Mutating a minibinder against a DUF615 domain-containing protein

The starting design is a helical minibinder of 85 residues, seated against a largely helical surface of its target, a DUF615 domain-containing protein from Betaproteobacteria.

Target: MESSRPSKTKQKKQMEELQNIGKALVELPKDVLKKLDLPDYLRDEVLEAKNIPQNGAKRRQLQFIGKIMRKIEVDPIREQLEQLKQPSAQEVKLLHATESWREKMIKNDESYKEFIDIYQTADSTKLKELISSCRGPATSSSKSSYRSLFRVISRYIEEKKD

Starting design: MSEDEEGRSRRERAQEALQRLMDPLFIVLDKAESTGDPEEARELLSRAEFMIDSFLPGSPLYGFYMRNPDFRKIIEELRRLRRRQ

In silico complex, binder last:
């Protein structure tokens, strides 16, 4: 039923938004895409678009996907895409472990020594420099060191998993 | 509660959303850089781009986000890693 029609400017914005959702779907890993709750005909077209090299044919397939999405309810798809922005269970575990180590090592040297005993490939000189910077006065340098310490810790944790 | 608290709450929520994203983004980017699997690298970069989509140009607070040096670093690293693909 055509009870009302958006303006031409609103239609262009809506089509651009739908194309962006379609592009996001095409960029997803195949395993993730196959698990999404999508109409089968939409999933099939997205999977085909993934197989097309970057050129005019892919652009046309993305436009076709956008046209399909005008005829369905896209809010459930948008909600599923938003949920994918959440970290994975593995990433949450790594995040929490890294944050815990960072906080403990800033607070005391015993935790630093424990970390070095577990992660024996760690560059102890670099870690001490970062920890010392984080314990110092709040400056742009200490804030940078806080983030750098996180990245260094998370890398050592992941390295050992191998 | 006052109108200042509502405005501060909105800015605080925006800052908190950005801060919650920084560490996960660096984990994803670090893995994308370190993996030996080119397909895994492409998938991780696509996820990082998807994670920051609401903070890119066109966002009402884009100028605010770009004043964050960690966010700028994420943008720079993402662009650098994409060029390697």
């Amino acid at each position: 039923m055509e009870s009302s029609r958006p303006s031409k400017t609103k239609q262009k914005k809506q089509m651009e938004e739908l194309q962006n959702i379609g592009k996001a779907l095409v960029e997803l890993p195949k395993d993730v895409l196959k698990k999404l709750d999508l109409p089968d005909y939409l999933r099939d077209e997205v999977l085909e678009a993934k197989n097309i090299p970057q050129n005019g044919a892919k652009r046309r397939q993305l436009q076709f996907i956008g046209k399909i999405m005008r005829k369905i309810e896209v809010d459930p798809i948008r909600e599923q895409l938003e949920q994918l922005k959440q970290p994975s269970a593995q990433e949450v575990k790594l995040l929490h472990a890294t944050e815990s180590w960072r906080e403990k090592m800033i607070k005391n040297d015993e935790s630093y020594k424990e970390f070095i005993d577990i992660y024996q490939t760690a560059d102890s000189t670099k870690l001490k420099e970062l920890i010392s910077s984080c314990r110092g006065p709040a400056t742009s340098s200490s804030k940078s060191s806080y983030r750098s310490l996180f990245r260094v810790i998370s890398r050592y944790i992941e390295e050992k998993k191998d | 509660m006052s109108e200042d608290e509502e405005g501060r709450s909105r800015r605080e929520r925006a800052q908190e959303a950005l801060q919650r994203l920084m560490d996960p983004l660096f984990i994803v980017l670090d893995k994308a850089e370190s993996t030996g699997d080119p397909e895994e690298a492409r998938e991780l970069l696509s996820r990082a781009e998807f994670m920051i989509d609401s903070f890119l140009p066109g966002s009402p607070l884009y100028g605010f986000y770009m004043r964050n040096p960690d966010f700028r670093k994420i943008i720079e690293e993402l662009r650098r890693l994409r060029r390697r693909q």

Binder helix 1 lays Ile27 against target Leu94, Leu95 and Phe150, and joins helix 4 in offering acidic side chains to nearby target arginines. Helix 2 rests on the region around target Ala24 and Lys85. All structures and outcomes here are computed predictions about the interface, not measurements. Target residues are marked as such; all others are the binder's.

Step 1. Problem: With aspartate in place of Phe26, arginine in place of Phe50 and tyrosine in place of Pro60, is the binder predicted to hold on any differently? Solution: Yes, its modelled hold is far weaker, and the starting design stays. Phe26 lay against target Arg147 and Arg151, Phe50 against target Ala24, Leu81 and Lys85, and Pro60 had no lasting contact. Trading aromatic packing for charges may be costly, but the variant cannot be placed reliably.

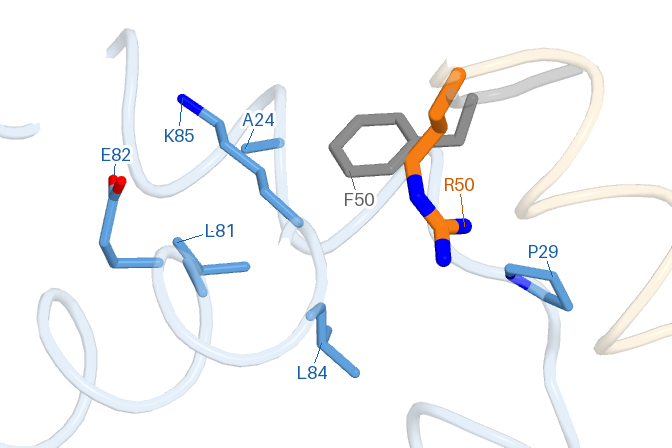
Arginine in place of Phe50 near target Ala24, Leu81 and Lys85, with the old side chain gray, the new one orange and target residues blue. Only one of the repeated predictions is pictured each time, with dashes for its possible hydrogen bonds; the description keeps to bonds found in a majority of the models.

Step 2. Problem: Is predicted binding enhanced by glutamate in place of Asp30 and phenylalanine in place of Lys73? Solution: No, it is greatly diminished, and no dependable arrangement emerges. Asp30 formed salt bridges with target Arg151 and Arg155, while Lys73 sat near the like charge of target Arg151. The longer acid may fit poorly, or the ring may not suit its charged surroundings. Neither is kept.

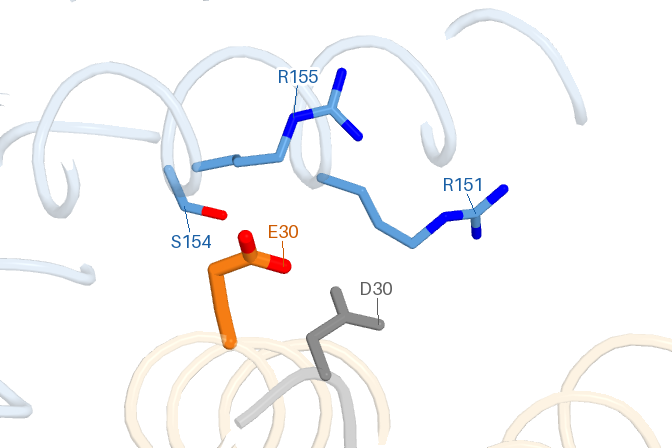
Glutamate in place of Asp30, beside target Arg151, Ser154 and Arg155.

Step 3. Problem: How would leucine in place of both Met22 and Arg82 change the interaction? Solution: It is expected to weaken it sharply, so both mutations are dropped. Met22 leaned on target Arg147, and Arg82 had no regular partner. Branched leucine may fit less well than flexible methionine, though the variant's position is too uncertain to tell.

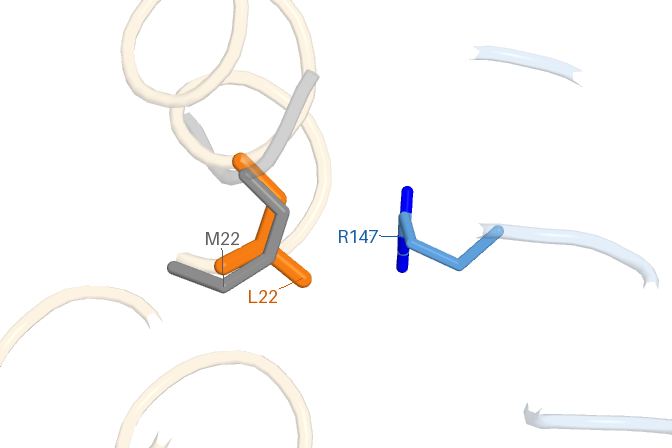
Leucine in place of Met22 near target Arg147, overlaid on the earlier design's pose.

Step 4. Problem: Can phenylalanine in place of Arg47 and leucine in place of Met51 be regarded as beneficial? Solution: No, they are predicted to be highly detrimental and are discarded. Arg47 made a salt bridge with target Glu91 and a hydrogen bond to the backbone of target Gln86, while Met51 only grazed target Lys85. The new contacts are unresolved, but a phenylalanine side chain can make neither polar link, a plausible cause.

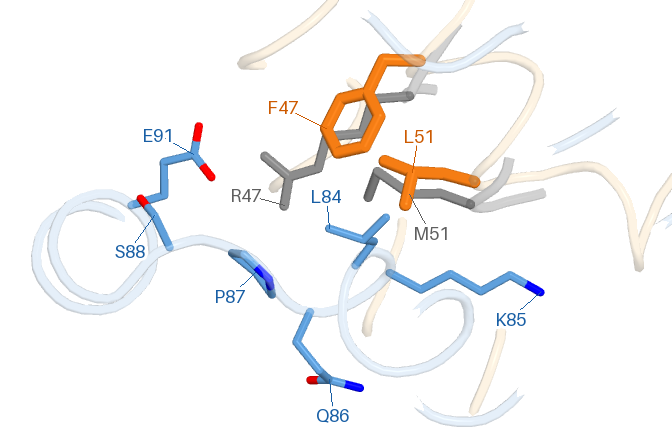
Phenylalanine in place of Arg47 and leucine in place of Met51, near target Lys85, Gln86 and Glu91.

Step 5. Problem: If we put alanine in place of Phe26, does the binder hold on any differently? Solution: Yes, it is predicted to hold on better, and becomes the running best. Alanine still meets target Arg151 but no longer reaches target Arg147. Elsewhere, Phe50 gains contact with target Leu28, and Lys73 is no longer close to target Arg151. Removing the bulky ring may let the binder settle more comfortably.

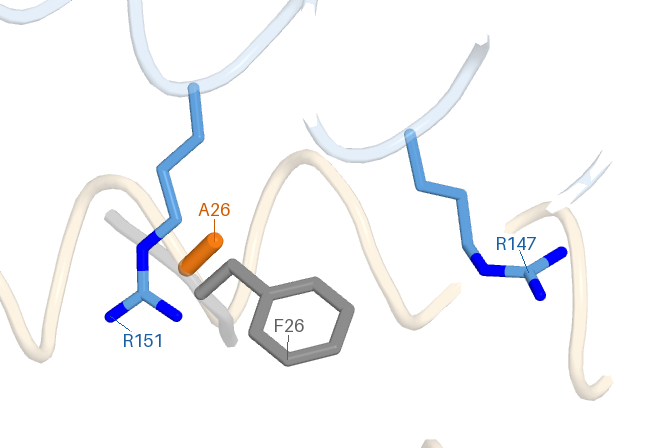
Alanine in place of Phe26, beside target Arg147 and Arg151.

Step 6. Problem: Is predicted binding enhanced by asparagine in place of Asp23 and valine in place of Ile27? Solution: No, it is diminished, and the running best stands. Both positions still touch target Phe150, but neutral asparagine loses the salt bridge Asp23 now makes with target Arg102, and shorter valine misses target Leu95. Arg47 also stops resting on target Leu84 and Lys85. Either mutation could be responsible.

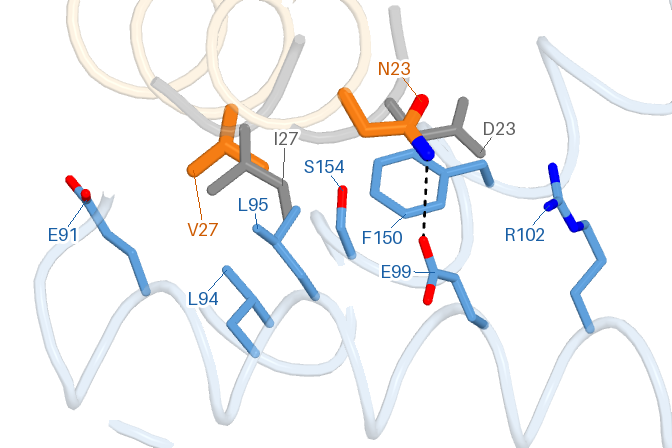
Valine in place of Ile27 and asparagine in place of Asp23, near target Leu94, Leu95, Arg102 and Phe150.

Step 7. Problem: How would glycine in place of Gln19, alanine in place of Ser46 and asparagine in place of Glu49 change the interaction? Solution: They are expected to strengthen it, and all join the running best. The contacts do not explain why. Target Arg147 loses its hydrogen bond with Gln19 and its salt bridge with Asp70, alanine sits on target Pro29 as serine did, and position 49 has no consistent partner either way.

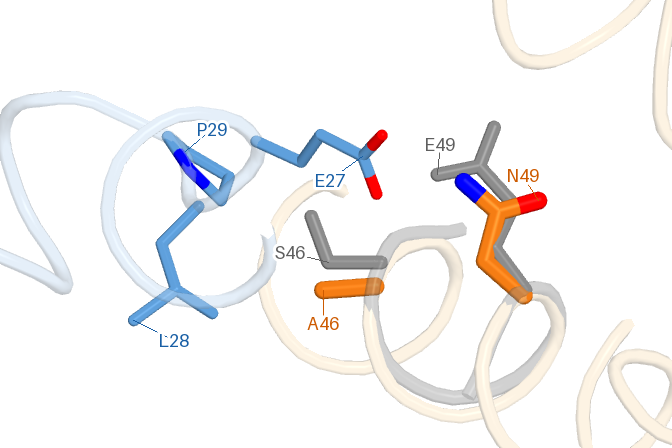
Alanine in place of Ser46 and asparagine in place of Glu49, near target Glu27, Leu28 and Pro29.

Step 8. Problem: Can isoleucine in place of Arg47 and arginine in place of Glu77 be regarded as beneficial? Solution: No, the computed effect is severely detrimental, and neither is retained. No trustworthy complex emerges. Isoleucine cannot reproduce the polar links of Arg47 to target Gln86 and Glu91, and reversing the charge of Glu77 would turn its attraction to target Arg151 into repulsion. Both may contribute.

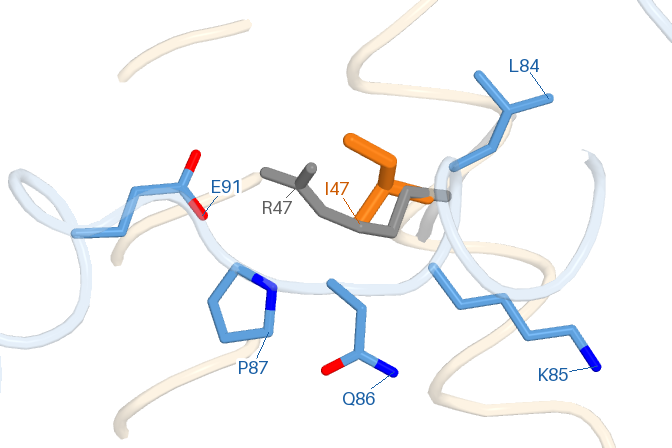
Isoleucine in place of Arg47, overlaid on the earlier design's pose, near target Lys85, Gln86 and Glu91.

Step 9. Problem: With glutamate in place of Leu29, does the modelled hold change? Solution: Yes, it is far weaker, so leucine stays. Leu29 only brushes target Arg151, and the variant has no reliable placement, so contacts explain little. Perhaps leucine supports the binder's own fold.

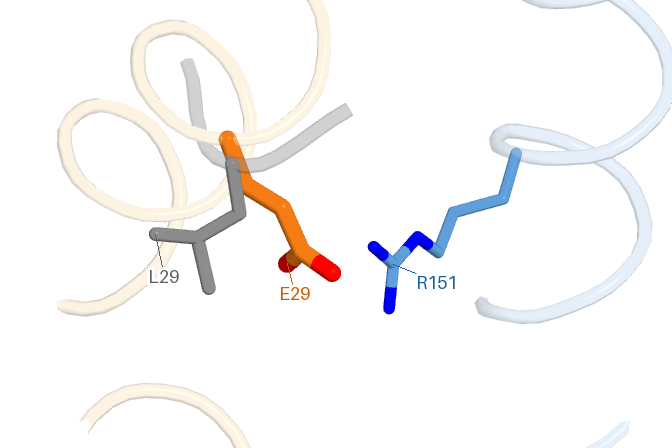
Glutamate in place of Leu29 near target Arg151, overlaid on the earlier design's pose.

Step 10. Problem: Is predicted binding enhanced by arginine in place of Glu39 and tryptophan in place of Ile74? Solution: No, it is essentially unaltered, and the running best stands. Glu39 paired with target Lys35 but lay near the like charge of target Asp31, which arginine merely skims. Tryptophan rests on target Arg151, which isoleucine hardly reached. Gains and losses may cancel.

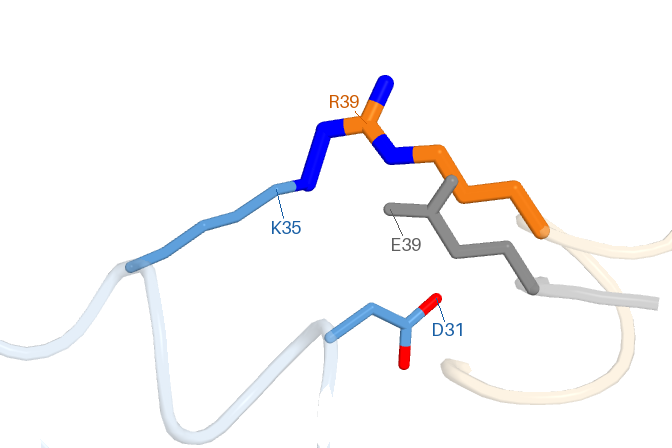
Arginine in place of Glu39, beside target Asp31 and Lys35.

Step 11. Problem: How would leucine in place of Phe50 and glutamate in place of Pro57 change the interaction? Solution: They are predicted to strengthen it, and both are carried forward. Leucine trades target Ala24 and Leu28 for target Leu84, staying against target Lys85. In the loop, glutamate touches and hydrogen-bonds to target Asn20, where proline had no lasting contact. Hydrogen bonds also appear from Ser54 to target Lys85 and from the Gly19 backbone to target Arg147. Neither mutation can be credited alone.

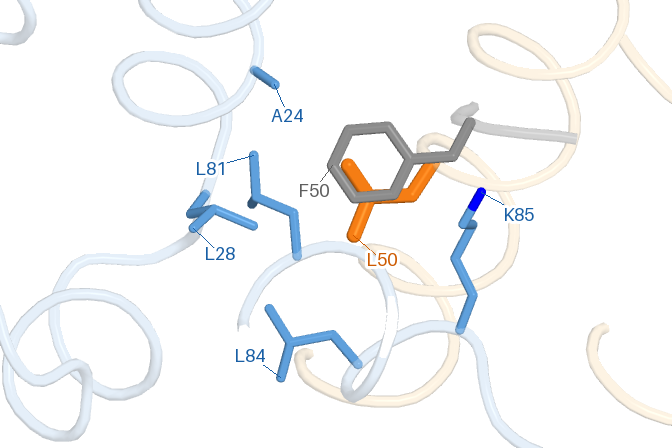
Leucine in place of Phe50, among target Ala24, Leu28, Leu84 and Lys85.

Step 12. Problem: Can valine in place of Asp23 and glutamine in place of Glu43 be regarded as beneficial? Solution: No, they are modelled as very detrimental and are dropped. Valine lies against target Leu95 and Phe150 but forfeits salt bridges with target Arg102 and Arg147. Glutamine meets target Pro29 instead of pairing with target Lys35, and the Gly19 hydrogen bond disappears. These losses seem to outweigh the new packing and a restored bridge from Asp70 to target Arg147.

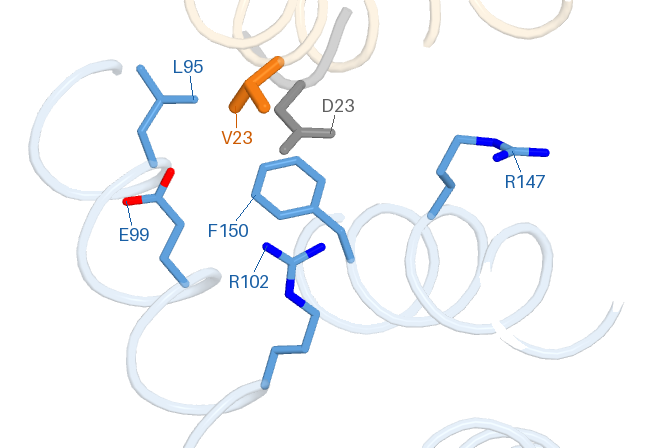
Valine in place of Asp23, near target Leu95, Arg102, Arg147 and Phe150.

Step 13. Problem: If we put asparagine in place of Glu57, does the binder hold on any differently? Solution: Not really; the predicted hold is about the same, and glutamate stays. Asparagine still touches target Asn20 without the hydrogen bond, suggesting that this bond matters little.

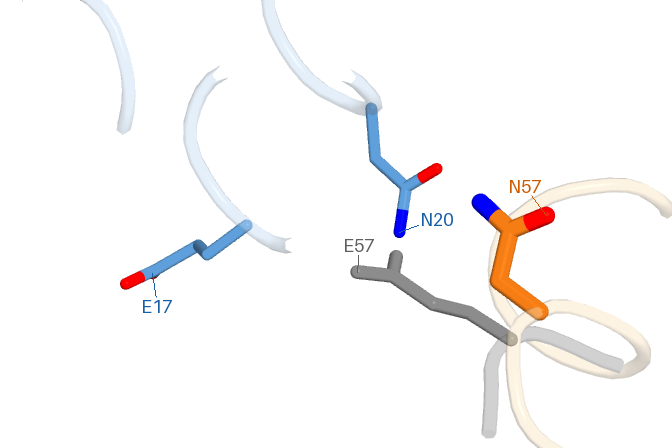
Asparagine in place of Glu57, beside target Glu17 and Asn20.

Step 14. Problem: Is predicted binding enhanced by tyrosine in place of Asp30, serine in place of Arg42 and phenylalanine in place of Leu50? Solution: No, it is much diminished, and none is kept. Tyrosine hydrogen-bonds to target Glu159 but gives up the salt bridges with target Arg151 and Arg155. Serine loses the bridge to target Asp31, and phenylalanine returns to its starting contacts. Elsewhere, Glu77 loses its pairing with target Arg151, while Arg82 gains one with target Glu27. The net loss of charge pairing is a likely cause.

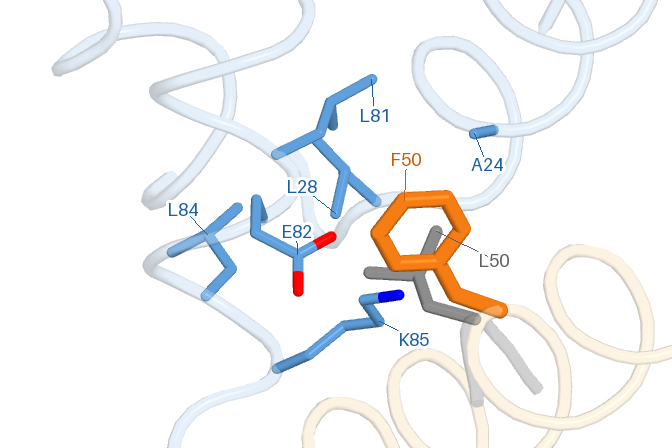
Phenylalanine in place of Leu50, among target Ala24, Leu81, Leu84 and Lys85.

Step 15. Problem: How would asparagine in place of Glu43 change the interaction? Solution: By prediction it likely wouldn't, and the running best stands. Asparagine gives up the salt bridge with target Lys35 and only grazes target Pro29, Asp31 and Val32. That bridge appears dispensable, which points to the Asp23 mutation as the likelier cause in step 12.

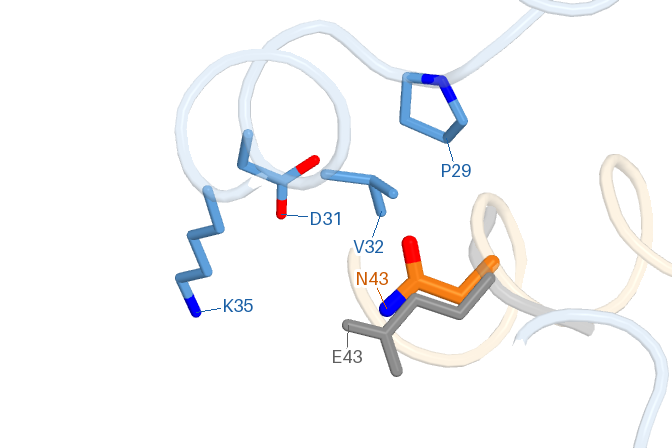
Asparagine in place of Glu43, near target Pro29, Asp31, Val32 and Lys35.

The overall best combines the mutations of steps 5, 7 and 11. It has a confidently modelled interface and is predicted to bind far better than the start.

Final design: MSEDEEGRSRRERAQEALGRLMDPLAIVLDKAESTGDPEEARELLARANLMIDSFLEGSPLYGFYMRNPDFRKIIEELRRLRRRQ

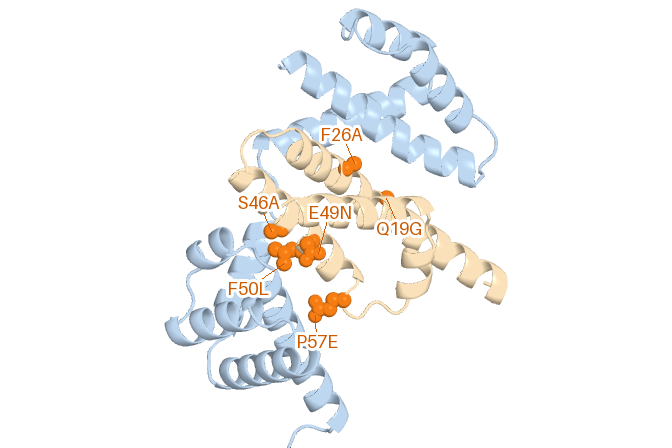
The whole final complex, with the target pale blue, the binder pale orange and side chains that differ from the start as orange spheres.

The predictions favor acidic side chains at binder positions 23, 30 and 77, facing the basic patch of target Arg102, Arg147, Arg151 and Arg155, with nonpolar Ile27 covering target Leu94, Leu95 and Phe150. On helix 2, they favor Arg42 opposite target Asp31, Arg47 opposite target Glu91, and Leu50 against target Leu84 and Lys85. These preferences are inferred from grouped mutations. Single mutations support small alanine over phenylalanine at 26 and leucine over glutamate at 29, while positions 43 and 57 tolerate asparagine.

The predictions disfavor neutralizing or reversing the acids that face the basic patch, or making position 47 hydrophobic. Even lengthening Asp30 to glutamate deserves caution, since reach may matter there as well as charge.